# Binder mutations against a Paracoccaceae host attachment protein

Target, host attachment protein from Paracoccaceae: MVREGMKTRRNMILVAAERDLRLLVADGSDEPIKELRHVRAADLDRAASDGLRLGRFPKLIADFVESEWRKGGYDRLTLVAGAQMLRDMRQELPDRLRDRIAAVLDREMIDRPLRDIAGQLRAVHAI

Starting minibinder: QRFTLRDDDAAANLPPAVRARLTEDRVIERLIFLFRVDDDEIARADARVIGVSKLDGEYYASFLVRDRRTGDERTFAMPIN

In silico complex, binder last:
Amino acid sequence: MVREGMKTRRNMILVAAERDLRLLVADGSDEPIKELRHVRAADLDRAASDGLRLGRFPKLIADFVESEWRKGGYDRLTLVAGAQMLRDMRQELPDRLRDRIAAVLDREMIDRPLRDIAGQLRAVHAI
Amino acid sequence: QRFTLRDDDAAANLPPAVRARLTEDRVIERLIFLFRVDDDEIARADARVIGVSKLDGEYYASFLVRDRRTGDERTFAMPIN
Repeated sequence: MVREGMKTRRNMILVAAERDLRLLVADGSDEPIKELRHVRAADLDRAASDGLRLGRFPKLIADFVESEWRKGGYDRLTLVAGAQMLRDMRQELPDRLRDRIAAVLDREMIDRPLRDIAGQLRAVHAI
Repeated sequence: QRFTLRDDDAAANLPPAVRARLTEDRVIERLIFLFRVDDDEIARADARVIGVSKLDGEYYASFLVRDRRTGDERTFAMPIN
């Protein structure tokens, strides 16, 4: 239950693992979270301009997140990943986005159904 | 001023052995690991246990951390193993 007209705030939820990421949103609709994108590292590499880029996946995630953040409507960022990926993303995210991290779940959940992810985020009060 | 950890009634349902592992040092270590905070931010932090849960057989505690100077709040969850 979210009485959404109250804020119209969008929580960007990034679930990341070694080779893929899932971009989710919590926006107060009757679904607790929605999945917007499921992207693999290879897809991000193929999208890199100029060809010769062998970016590490955390850097690719950071660039992807920044691009999606600019599309607008987000006021906070929630991270869901294992410890090493969290460390790597913290190093690669620009300060502006790091300052928006309001919640972190230190757990690998990339392969979990959306319902399980939502349930765990709720159980640890992240949403 | 120094870091404080309040576990009020939220942690009361944990088994005693699990609750004993919920220490200031572990919460501070996790806070540093998960967020980029310096010694001053840690010293100003007031952390409160806001929930506990058992997920896939593992106990987790969630925390609300307030910076006493700025009023900024962050939340996180960690396993208690």

Every structure and binding outcome here is a computed prediction, with nothing measured.

## Helix 3 and the binder's sheet

Step 1. Given F33Q+L55F, the model expects binding to be about unaltered. Q33 keeps the backbone hydrogen bond to target R90 but gives up the ring's contacts with A83 and R87. On strand 2, the larger F55 still meets target Q120 and also reaches R107. Loss and gain may cancel, and the starting design remains the current lead.

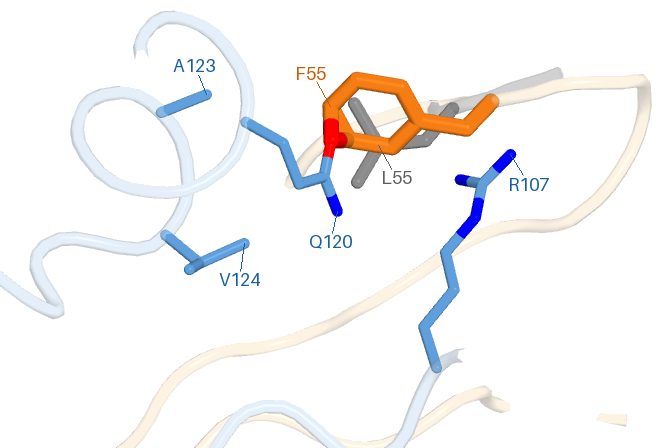
L55F beside target R107, Q120, A123 and V124, with the old side chain gray, the new one orange and target residues blue. Here and below, any dashes link polar atoms that lie close in one sampled model; the text goes by what most predictions agree on, which may be fewer bonds.

Step 2. The S62T change seems to do little for predicted binding. On strand 3, threonine lies against target V124 as serine did and adds a hydrogen bond to its backbone. Binder R30 meanwhile loses some contact with target D106. The mutation is set aside.

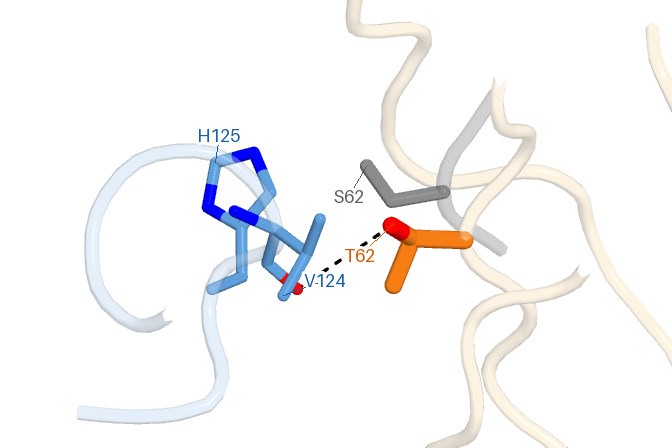
S62T with target V124 and H125.

Step 3. With D7Y, the binder is predicted to bind more strongly, making it the current lead. Neither residue at this strand 1 position has a lasting target contact. Binder F35 newly meets target A103, but the contacts do not explain the gain.

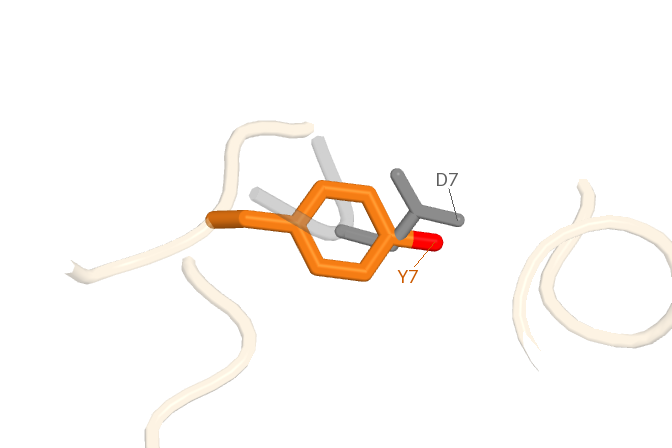
D7Y, with no target residue close enough to draw.

Step 4. With F33Y+A77G included, the binder is expected to fall far below the current lead, and the model cannot place it reliably. F33 had rested against target A83, while A77, on strand 4, grazed V104, L105, D106 and V124. The added hydroxyl may fit poorly, or glycine may loosen the strand. Both are dropped.

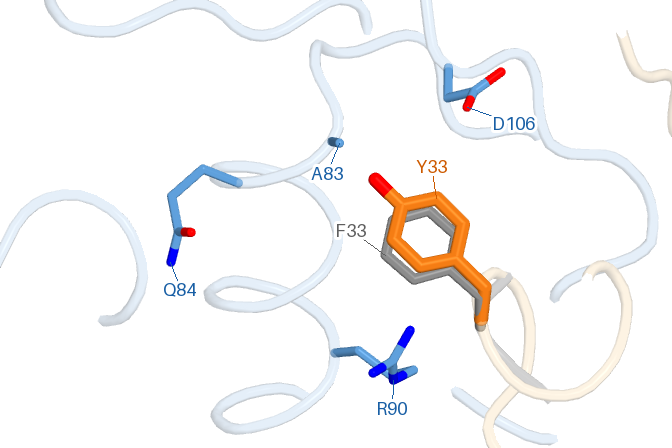
F33Y laid onto the earlier pose, near target A83, Q84, R90 and D106.

## Strands 3 and 4

Step 5. The predicted verdict on S62T+R74K is greatly improved binding, and both mutations join the current lead. T62 again bonds to the backbone of target V124. K74 exchanges arginine's contact with target A102 for a hydrogen bond to the I101 backbone, and binder L55 and Y60 gain hydrogen bonds too. S62T did little in the starting design, which points toward lysine or the combination, though R74K is never tested alone.

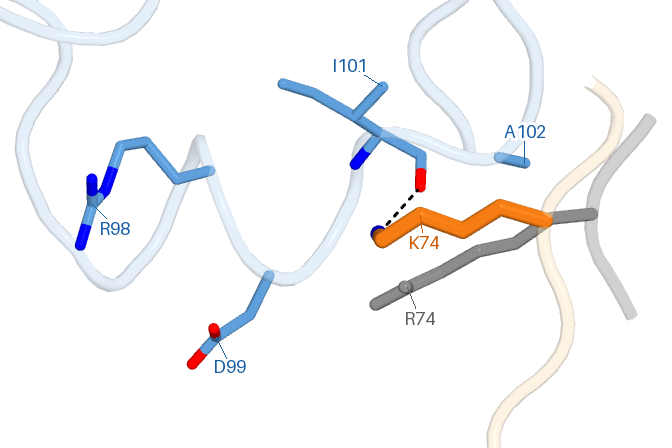
R74K with target R98, D99, I101 and A102.

Step 6. Given F35E+A77D, the model expects sharply diminished binding and finds no dependable arrangement, so the pair is rejected. F35, on helix 3, had lain against target R90 and V104. A77 had paired backbones with target V104 and D106 while touching L105 and V124. Both mutations put a carboxylate beside nonpolar groups, where shedding water is probably costly.

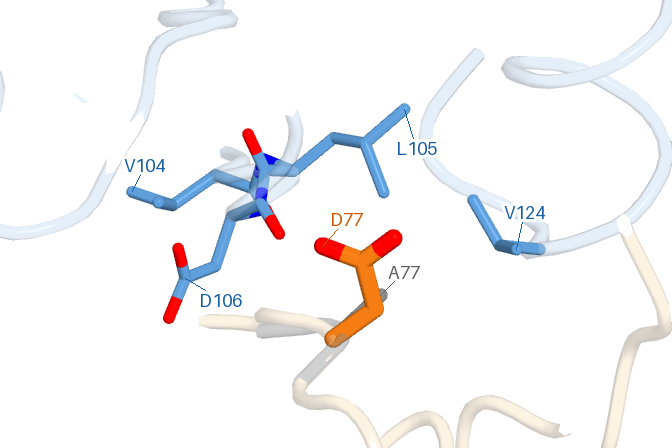
A77D laid onto the earlier pose, near target V104, L105, D106 and V124.

Step 7. The K74M+M78R change seems to hurt predicted binding and is not kept. M74 touches target A102 but cannot donate lysine's hydrogen bond to I101. R78 sits closer against target D106 than methionine did, without forming a salt bridge. The missing hydrogen bond is a plausible cause, although the two effects cannot be separated.

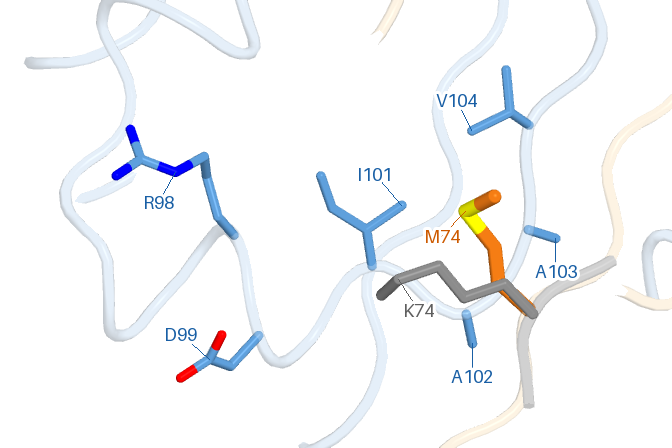
K74M beside target R98, D99 and I101 through V104.

Step 8. If the binder carries A61V+F63L, it is predicted to bind more strongly, and both are kept. Neither strand 3 position steadily contacts the target, before or after. Binder F33, however, gains contact with target Q84 and a backbone hydrogen bond to R87, so altered packing within the binder may be repositioning helix 3.

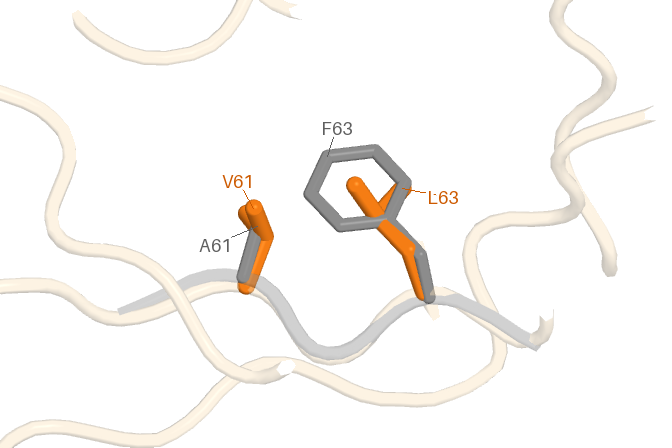
A61V+F63L, with no target residue within drawing range.

## Around the target's arginines

Step 9. As long as D56W is included, the binder is expected to underperform the current lead badly, and its placement becomes uncertain. D56, in a loop, had formed salt bridges with target R107 and R112 and a hydrogen bond to Q120. Bulky, neutral tryptophan cannot replace that charge pairing, which likely anchors the loop. Aspartate stays.

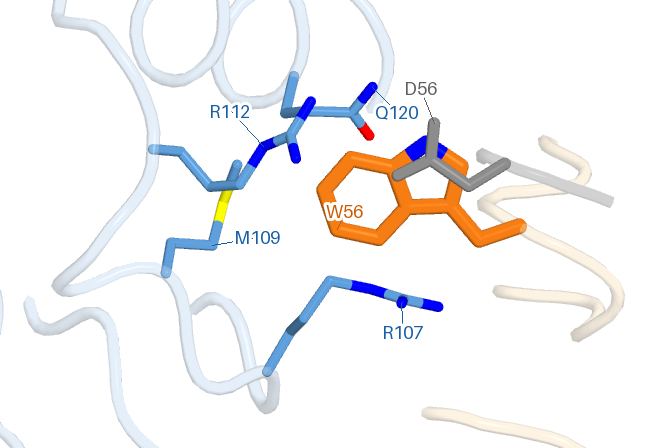
D56W with target R107, M109, R112 and Q120.

Step 10. The computed verdict on I32A+A45L is improved binding, so the current lead takes both. Position 32, on helix 3, only brushes target R87 with either side chain, and position 45, on strand 2, makes no stable target contact. Binder R36 now leans against target Q91, and binder T62 against H125, suggesting an indirect benefit from one or both mutations.

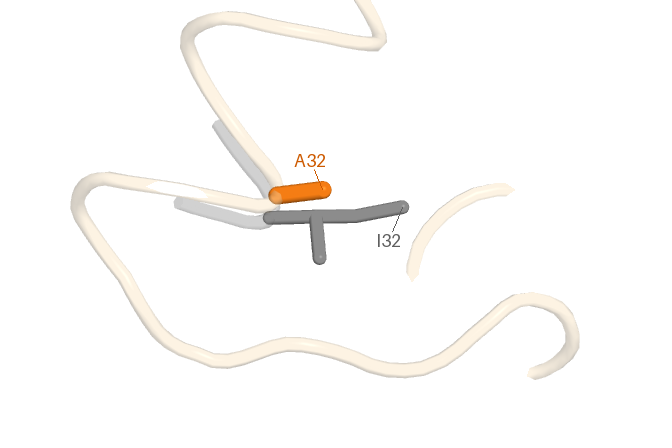
I32A, with no target residue near enough to show.

Step 11. Given Y60W, the model expects diminished binding. Both rings cover target L105, D106 and R107, but tryptophan loses tyrosine's hydrogen bonds to R107 and the D106 backbone. Nearby, binder L55 and D56 also lose hydrogen bonds. This strand 3 site appears to need the hydroxyl more than a larger ring, and tyrosine is retained.

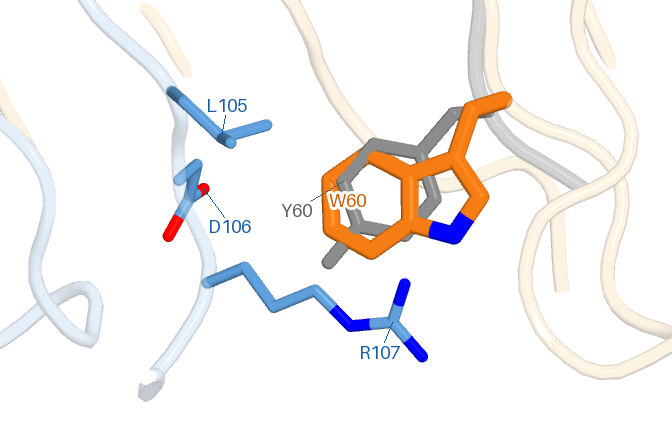
Y60W against target L105, D106 and R107.

## Strand 4 and the flanking contacts

Step 12. The K74G+A77K change seems to hurt predicted binding severely, leaving no trustworthy model of the complex. Glycine removes the side chain that bonded to target I101, while lysine brings length and charge to alanine's spot by target L105 and V124. Either could disrupt the pairing of binder and target strands, and neither is carried forward.

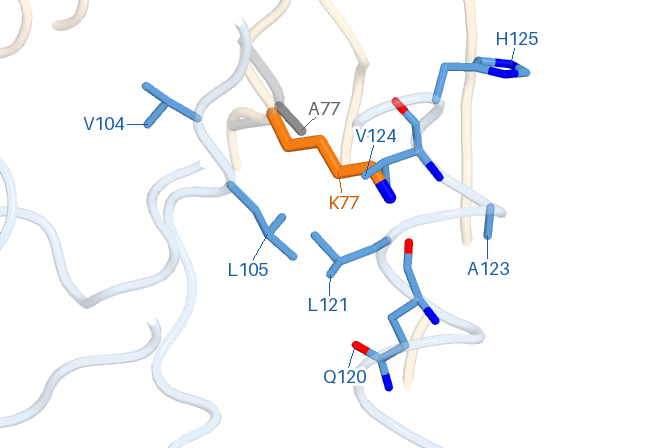
A77K laid onto the earlier pose, among target V104, L105, Q120, L121, A123, V124 and H125.

Step 13. With E58A+F76K, the binder is predicted to bind far less strongly, and the pair is discarded. A58, on strand 3, forfeits the salt bridge to target R107. K76 leaves target V104, which phenylalanine covered, and bonds to the I101 backbone. The whole binder shifts, perhaps because both a charge pair and a hydrophobic contact are gone.

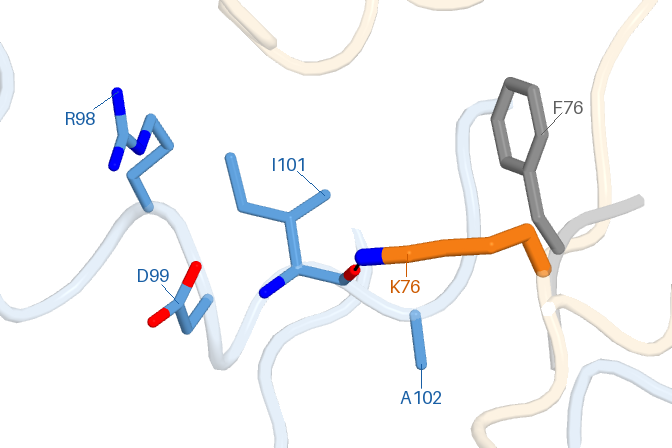
F76K near target R98, D99, I101 and A102, with the old binder laid onto the new pose.

Step 14. With F76E alone, the binder is expected to trail the current lead, which stands. Glutamate still touches target V104 and gains a salt bridge to R90, but binder F35 loses its backbone hydrogen bond to that arginine. The new charge pair apparently does not repay that loss and the reduced nonpolar cover over V104.

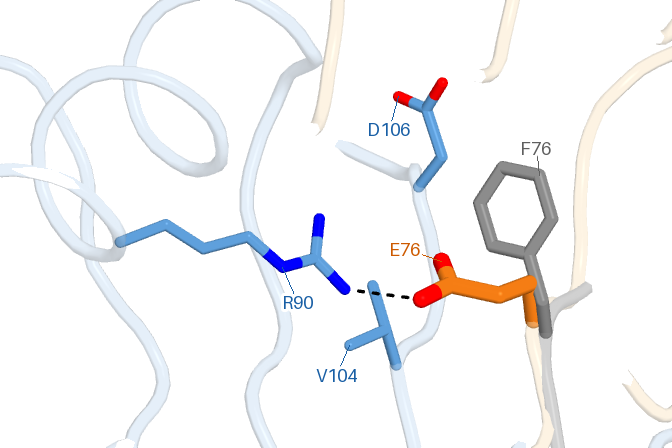
F76E with target R90, V104 and D106.

Step 15. The predicted verdict on F76L is roughly steady binding, so F76 stays. Leucine preserves the contact with target V104, though binder T62 slips away from target H125. Alongside the charged variants, this suggests that hydrophobicity matters more here than an aromatic ring.

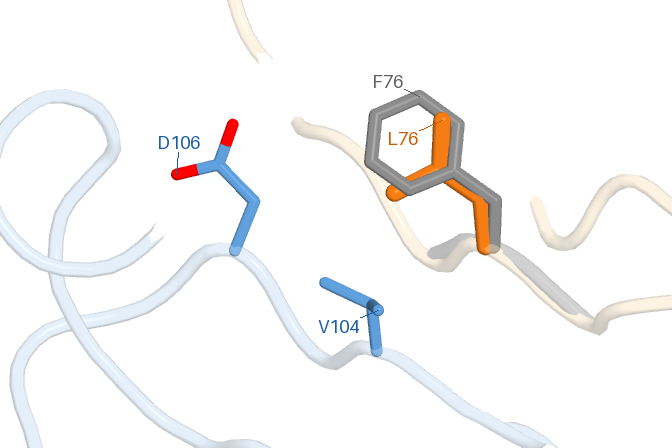
F76L beside target V104 and D106.

Step 16. Given R36Y+L55Y, the model expects diminished binding, and neither is adopted. In the loop after helix 3, Y36 removes a like-charge encounter with target R87 and hydrogen bonds to both R87 and Q91. Y55 reaches target M109 but loses leucine's backbone bond to R107, while binder S53, D56 and Y60 lose hydrogen bonds as well. Disruption around position 55 may outweigh any gain at 36.

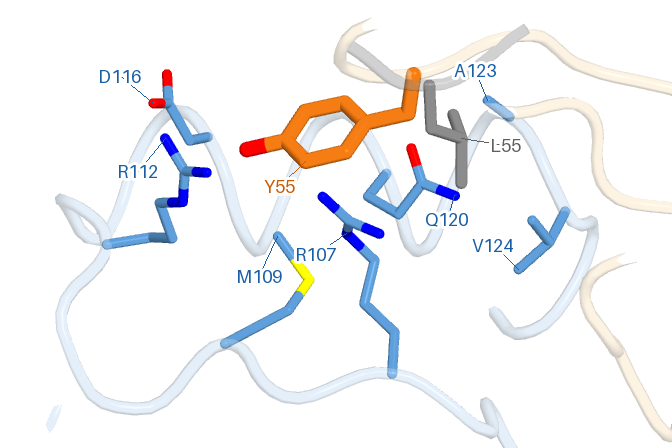
L55Y among target R107, M109, R112, D116, Q120, A123 and V124.

## What the target wants

The best design, from step 10, carries D7Y+I32A+A45L+A61V+S62T+F63L+R74K. It is predicted to bind far better than the start, with a confidently modelled interface.

Final binder: QRFTLRYDDAAANLPPAVRARLTEDRVIERLAFLFRVDDDEIARLDARVIGVSKLDGEYYVTLLVRDRRTGDEKTFAMPIN

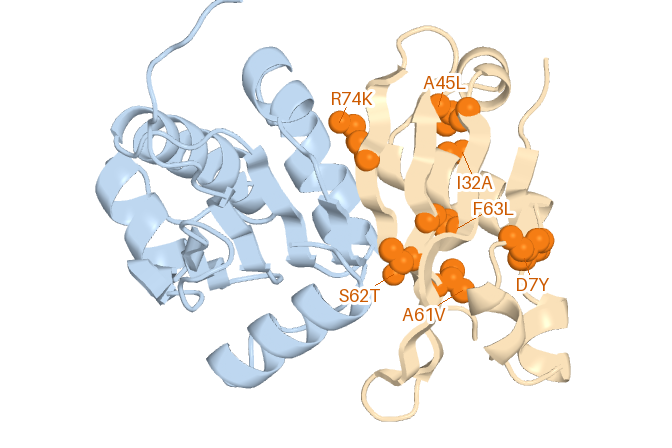
The final complex, with the target pale blue, the binder pale orange and changed side chains as orange spheres.

The predictions favor a binder strand that pairs, through the backbones of T75 and A77, with target A102, V104 and D106. Along it, they favor lysine at 74 to reach the target I101 backbone, phenylalanine or leucine at 76 over V104, and alanine at 77. Glycine, aspartate and lysine at 77 all fare badly, though each comes with a second mutation.

Around target R107 and R112, the favored binder keeps acidic D56 and E58, the hydroxyl-bearing ring of Y60, and L55. Its T62 meets target V124 and H125, while hydrophobic F33, L34 and F35 rest along the target helix from A83 to R90.

The predictions argue against charge at the binder's nonpolar contacts and against trading salt bridges or hydrogen bonds for bulk. They also reward looking beyond the interface, since several gains come from positions with little or no target contact.